Engineer: How does a nanobody grip a surface where exposed strand edges, aromatic rings and acidic side chains lie close together? The target is a cupin domain-containing (S)-ureidoglycine aminohydrolase protein from Xanthobacter.

Target: MMPMRHRIREAAMTVRSIRFDPRPAVEAASSTTVHEWYQDRTGAFSAGFWASHPCEIAVTYEEDEFCVLIEGTVELTDASGHTETYEAGASFLIPSGFTGTWKSVTAVRKFYVVHLPKAPAAQTSTG

Starting nanobody: QVQLVESGGGLVQAGGSLRLSCAASGSTKRNVIPGWYRQAPGKERELVAAIRRRGMKAYADSVKGRFTISRDNAKNTVYLQMNSLKPEDTAVYYCNFIFGYTPYGYTDNDEYWGKGTPVTVSS

Computed backbone of the complex, before any changes:
């Protein structure tokens, strides 16, 4: 059995899993709330929960977003006018390049994971 | 702790432009999703625009094509460029920063709001 100080040192050096609290988002004064539970050091990867009252917003994505809809109904309409409807329990991905409309038909809550595609070396390129 | 300072509001004629600024003082290395909201008299506060660090912008349909959200990470400042203003855009505009969780922090839903900057668009 390892000594207590050794366990403490070992635990402090260990990369550890992060618990996300699945409780409903706290109602805010705004029409949306966000609880982002993780972001990596570069900001290219993040995860959390998002909620909104019924709303319709225009969105443009330069990142991939994976979603699991926990509550409510969403209509996603793309640039061609095609609409997908998602209900609670659905998993879907909004890929980078998406331009369209997110409609929270009801109040909604989702789990999300975001991946910002690796910035090409062009972040250091001549503009 | 973070303080938000809004500026750039005022009176403008329809068709005109304004640029709102929201500067955050204090530590801003936490995950933030800045946004602009507005509230007209007798109406609910509504989302105007939001920006995730580098990869997503969202706009209310009523401002799409006329308003542009941007941020300057070096200055910890978020901007709202408002063009082709209409009397319907008259409202108090609020900056909001939502701080996300860190593995070492408890504050899961720390929201910071500015005090608001009034915008009046005359016809």
């Amino acid at each position: 059995m390892m000594p207590m100080r050794h366990r403490i040192r070992e635990a402090a050096m260990t990369v550890r899993s992060i618990r996300f609290d699945p409780r409903p988002a706290v109602e805010a004064a705004s029409s949306t709330t966000v609880h982002e539970w993780y972001q990596d050091r570069t900001g290219a990867f993040s995860a959390g929960f998002w909620a909104s009252h019924p709303c319709e917003i225009a969105v443009t994505y330069e990142e991939d977003e994976f979603c699991v809809l926990i509550e409510g109904t969403v209509e996603l309409t793309d640039a061609s006018g095609h609409t997908e409807t998602y209900e609670a329990g659905a998993s879907f991905l909004i890929p980078s390049g998406f331009t369209g409309t997110w409609k929270s038909v009801t109040a909604v809550r989702k789990f999300y994971v975001v991946h910002l595609p690796k910035a090409p070396a062009a972040q250091t390129s001549t503009g | 702790q973070v303080q938000l300072v809004e500026s750039g509001g005022g009176l403008v004629q329809a068709g005109g432009s304004l640029r709102l600024s929201c500067a955050a003082s204090g530590s801003t290395k936490r995950n933030v999703i800045p946004g602009w909201y507005r509230q007209a008299p007798g109406k609910e506060r509504e989302l105007v625009a939001a920006i995730r660090r580098r990869g997503m912008k969202a706009y209310a349909d009523s401002v799409k094509g006329r308003f542009t959200i941007s941020r300057d990470n070096a200055k910890n400042t978020v901007y709202l460029q408002m063009n082709s203003l209409k009397p319907e855009d008259t409202a108090v505009y609020y900056c909001n920063f939502i701080f996300g969780y860190t593995p070492y922090g408890y504050t899961d839903n720390d929201e910071y709001w500015g005090k608001g900057t009034p915008v009046t668009v005359s016809s």

Analyst: Strand edges offer backbone hydrogen bonds, rings offer packing, and buried acids need polar partners. All structures and binding outcomes here are model predictions, not measurements. Numbering runs sequentially along each chain.

Engineer: The first round pairs binder substitutions M56S and T107S. M56, in CDR2, lies against target Y61 and E63, while T107, in CDR3, has no lasting contact. What happens?

Analyst: The pair outperforms the start in silico and becomes the running best. S56 hydrogen-bonds to target E63 and the E62 backbone, while S107 stays unengaged. A hydroxyl may suit this acidic loop, but the pose also shifts, adding framework bonds to target S31 and H53, so credit is uncertain.

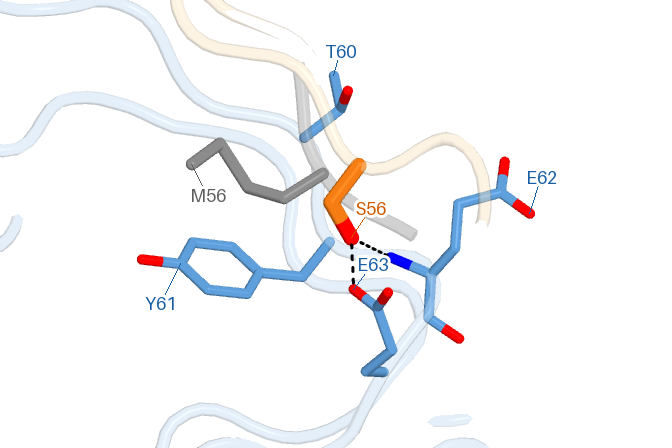
M56S near target Y61, E62 and E63, with the old side chain gray, the new one orange and target residues blue. Here and below, any dashes link polar atoms that lie close in one sampled model; only those that persist from model to model count as bonds in the text.

Engineer: And A58F in CDR2? The alanine only grazes target I57, A58 and V59.

Analyst: Predicted affinity rises, and the substitution is kept. The ring packs against target V59 and Y61, probably covering hydrophobic surface that a methyl group leaves bare.

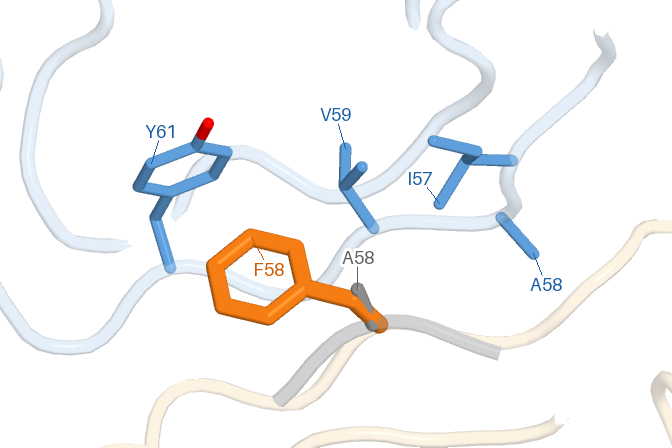
A58F beside target I57, V59 and Y61.

Engineer: What about T102Y in CDR3, where threonine brushes target Q39?

Analyst: It scores above the running best and is carried forward. Tyrosine rests on target Q39, D40 and R41. Its longer reach apparently outweighs the contacts that neighbouring binder Y101 loses.

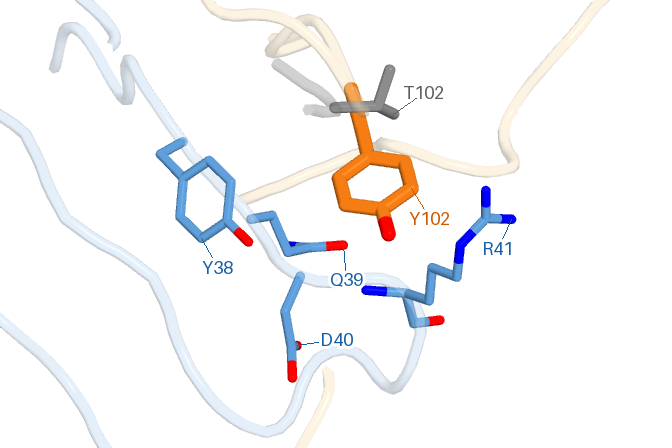
T102Y with target Q39, D40 and R41.

Engineer: Next come R54G and F58M, both in CDR2. R54 bonds to the target's T42 backbone and packs against E63 and L116; F58 covers target V59 and Y61.

Analyst: This design underperforms in silico and is dropped. G54 makes a backbone bond to target E63, and M58 touches target I57 and V59 but leaves Y61. Lost ring packing or a looser loop could be responsible.

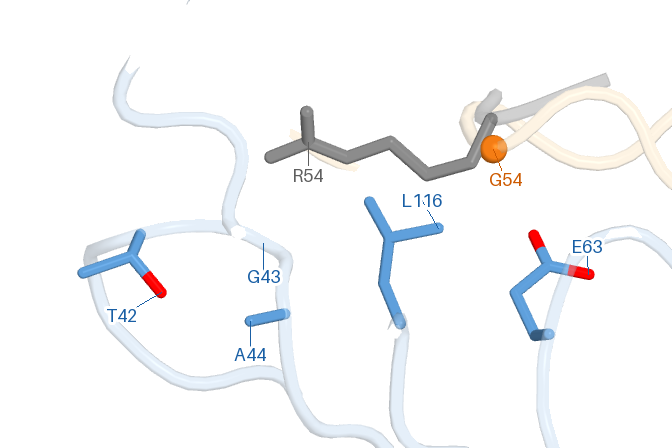
R54G near target T42, E63 and L116.

Engineer: Suppose that same arginine changes through R54Y, together with Y104F in CDR3, where tyrosine skims target V15 and I18?

Analyst: The pair is predicted to be neutral, so the running best stands. In a shifted pose, Y54 keeps the target T42 bond and spreads across G43, A44, L116 and P120, while F104 skims target V15. The broader contact brings no evident gain.

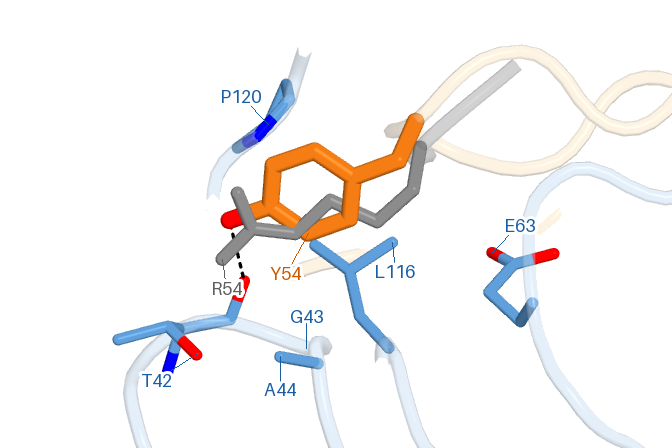
R54Y among target T42, G43, A44, L116 and P120.

Engineer: And R54A with Y104D, replacing those same residues?

Analyst: That design is more likely to bind, by the model, and both substitutions stay. The pose moves, with A54 against target E63 and L116 and D104 just reaching target I8. Arginine seems dispensable here, but the contacts do not explain the gain.

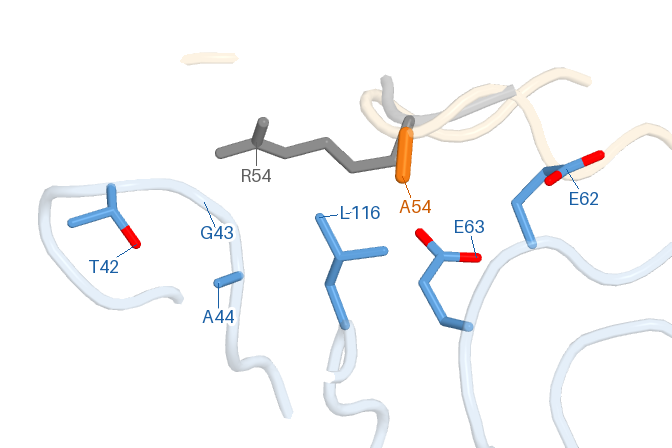
R54A beside target E63 and L116.

Engineer: How about binder A54N with F58L? Alanine sits on target E63 and L116, phenylalanine on target V59 and Y61.

Analyst: Predicted affinity falls sharply, and the pair is discarded. The model cannot place this binder reliably, so there are no contacts to interpret and neither substitution can be singled out.

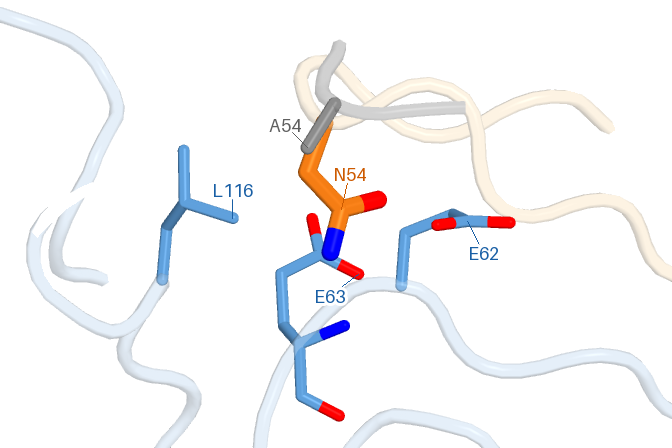
A54N laid onto the earlier design's pose, near target E62, E63 and L116.

Engineer: In CDR3, what do G100F and P103E do? Glycine has no stable partner, and proline leans on target Y38.

Analyst: Together they are predicted to be beneficial and join the running best. F100 packs along target W37, Y38 and Q39, while E103 makes no steady contact. As the pose shifts, binder N31 and R53 bond to target Q39. Covering that strand plausibly helps, although removing proline may also matter.

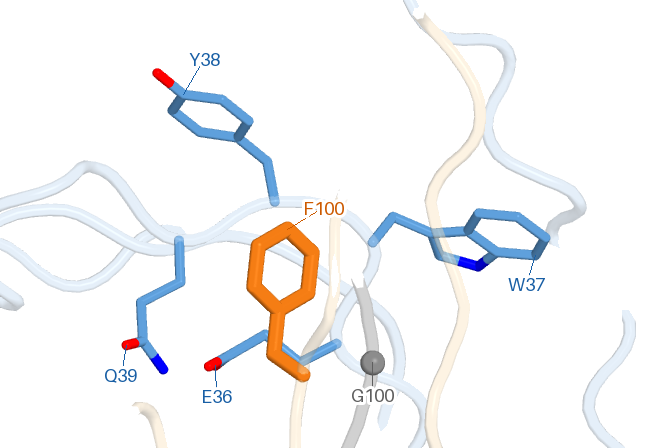
G100F along target W37, Y38 and Q39.

Engineer: Now G55S and N109G. Binder G55 hardly meets target E62; N109, in CDR3, packs on target H35 and E36 and bonds to the E36 backbone.

Analyst: The result scores far below the running best and is set aside. S55 adds no real contact, G109 only grazes target E36, and binder N31 and R53 lose their bonds to target Q39. Removing the asparagine's anchor is a likely cause, though the loop may also need glycine at binder 55.

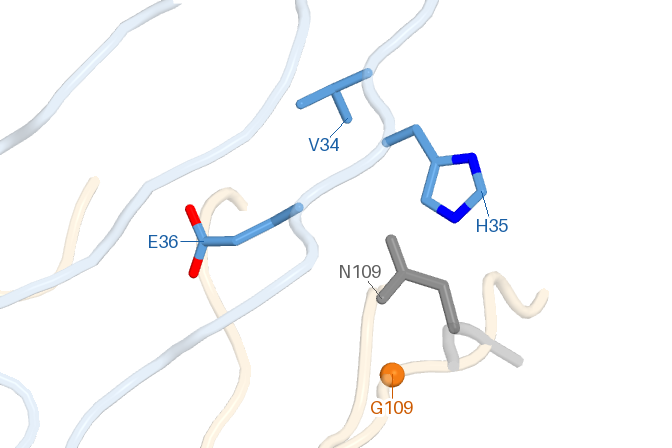
N109G next to target H35 and E36.

Engineer: What of S56R alone? The binder's serine touches target Y61 and bonds to E63 and the E62 backbone.

Analyst: It is predicted to be strongly deleterious, so serine stays. Arginine forms salt bridges with target E63 and E65, yet the E62 backbone bond disappears, binder F58 leaves target Y61, and the bonds from binder N31 and R53 to target Q39 go. Its bulk probably costs more than charge pairing returns.

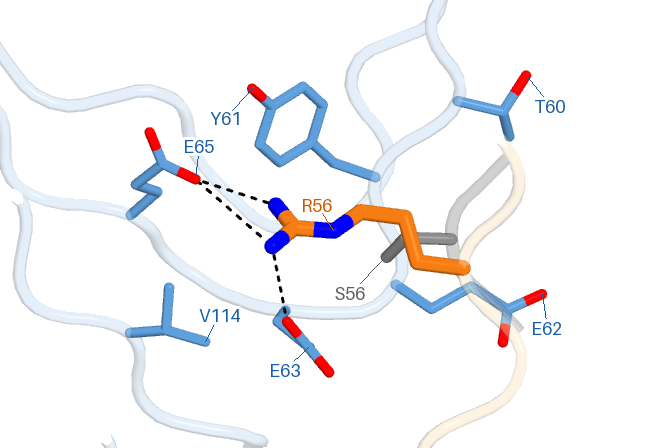
S56R with target Y61, E62, E63 and E65.

Engineer: Then S56N at that serine, plus F100S, where the binder's ring covers target W37, Y38 and Q39?

Analyst: This variant is less likely to bind, by the model, and is not kept. N56 preserves the serine's contacts and adds a bond to the target's E63 backbone, but S100 merely brushes target E36. I suspect the uncovered strand, though the pairing leaves that open.

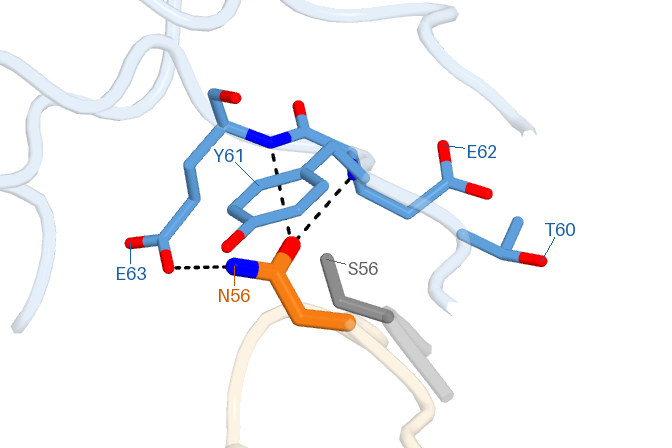
S56N near target Y61, E62 and E63.

Engineer: What if that ring alone is replaced, with F100Q?

Analyst: Predicted affinity holds about level, and the running best keeps phenylalanine. Glutamine packs along target E36, W37 and Y38 and bonds to the backbone of W37 and Q39. A long polar side chain can apparently stand in for the ring.

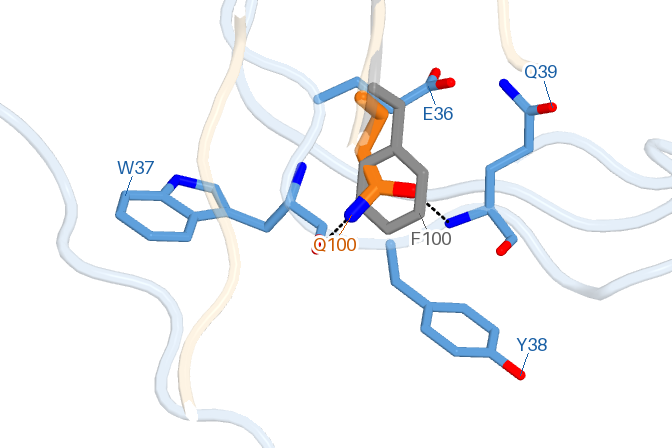
F100Q along target E36, W37, Y38 and Q39.

Engineer: Consider R52M with F58M in CDR2. R52 now forms a salt bridge with target E36, and F58 still covers target V59 and Y61.

Analyst: The pair underperforms badly in silico and is dropped. M52 touches target V114 with no charge to offer E36, and M58 again misses target Y61. Both losses may contribute.

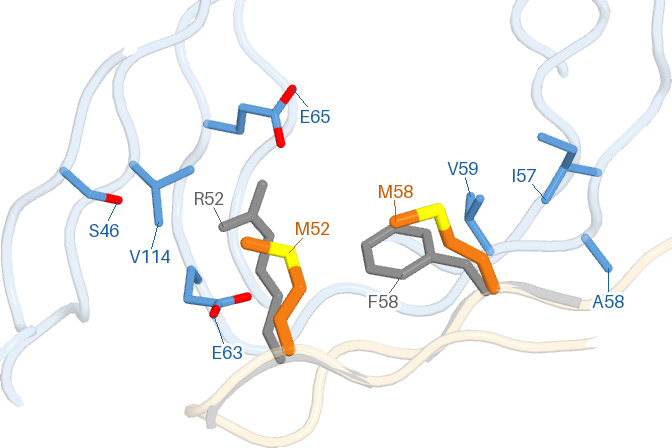
F58M and R52M near target I57, V59 and V114.

Engineer: And V32A in CDR1, where valine packs against target V34 and E36?

Analyst: It scores below the running best, so valine remains. Alanine has no lasting contact, and bonds to target A29 and Q39 are lost or rearranged. The valine probably helps seat the loop.

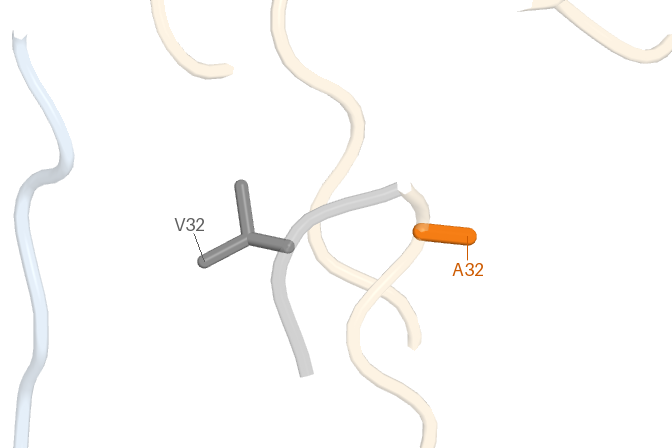
V32A, with the old binder laid onto the new pose and no target residue close enough to draw.

Engineer: What does F100P do, replacing the binder ring on target W37, Y38 and Q39?

Analyst: Predicted affinity falls, and it is rejected. Proline touches target E36 and Q39 but leaves W37 and Y38, and binder S107 loses its bond to the W37 backbone. Proline likely lacks the reach of phenylalanine or glutamine, and may constrain the loop.

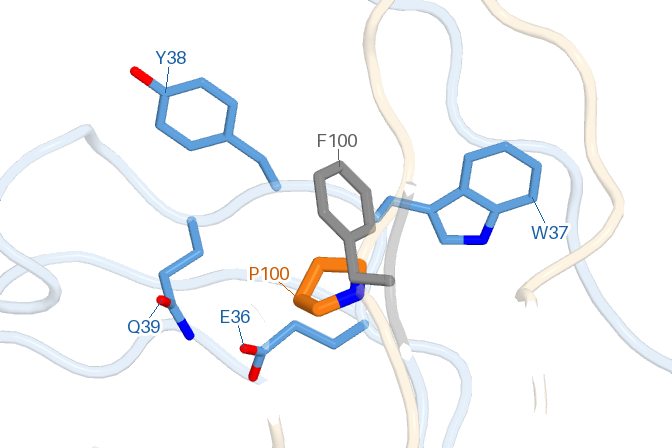
F100P beside target E36, W37, Y38 and Q39.

Engineer: Which design comes out best overall?

Analyst: The one carrying R54A, M56S, A58F, G100F, T102Y, P103E, Y104D and T107S. It scores far above the start, with a confidently predicted interface.

Final nanobody: QVQLVESGGGLVQAGGSLRLSCAASGSTKRNVIPGWYRQAPGKERELVAAIRRAGSKFYADSVKGRFTISRDNAKNTVYLQMNSLKPEDTAVYYCNFIFFYYEDGYSDNDEYWGKGTPVTVSS

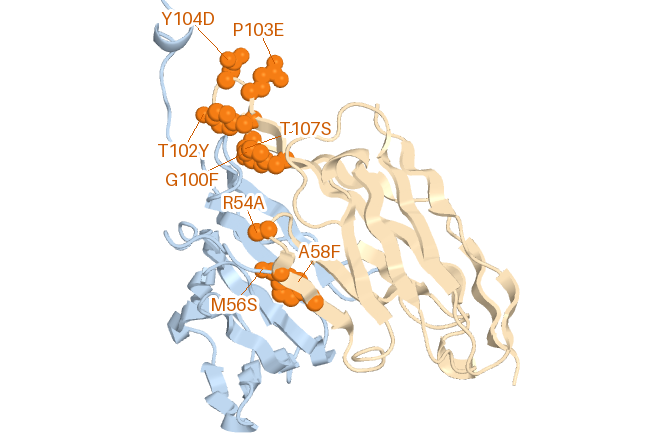
The whole final complex, with the target pale blue, the binder pale orange and side chains that differ from the start as orange spheres.

Engineer: So what does this target want from a binder?

Analyst: The predictions favor backbone pairing, with binder R45 along target A29 and S31, and binder K57, Y59 and D61 along target E56 to T60. Beside that, they favor an aromatic ring at binder 58 over target V59 and Y61, and a small hydrogen-bonding residue at binder 56 for target E62 and E63.

Along target V34 to Q39, they favor valine at binder 32 and a side chain with reach, phenylalanine or glutamine, at binder 100. Tyrosine is favored at binder 102, where it ends up against target I18. Binder R52 and N109, both engaging target E36, look worth keeping, though each was changed only in a pair.

Avoid arginine at binder 56, proline at binder 100, and trimming side chains that cover the strands. An added salt bridge or a wider contact patch does not by itself raise predicted affinity.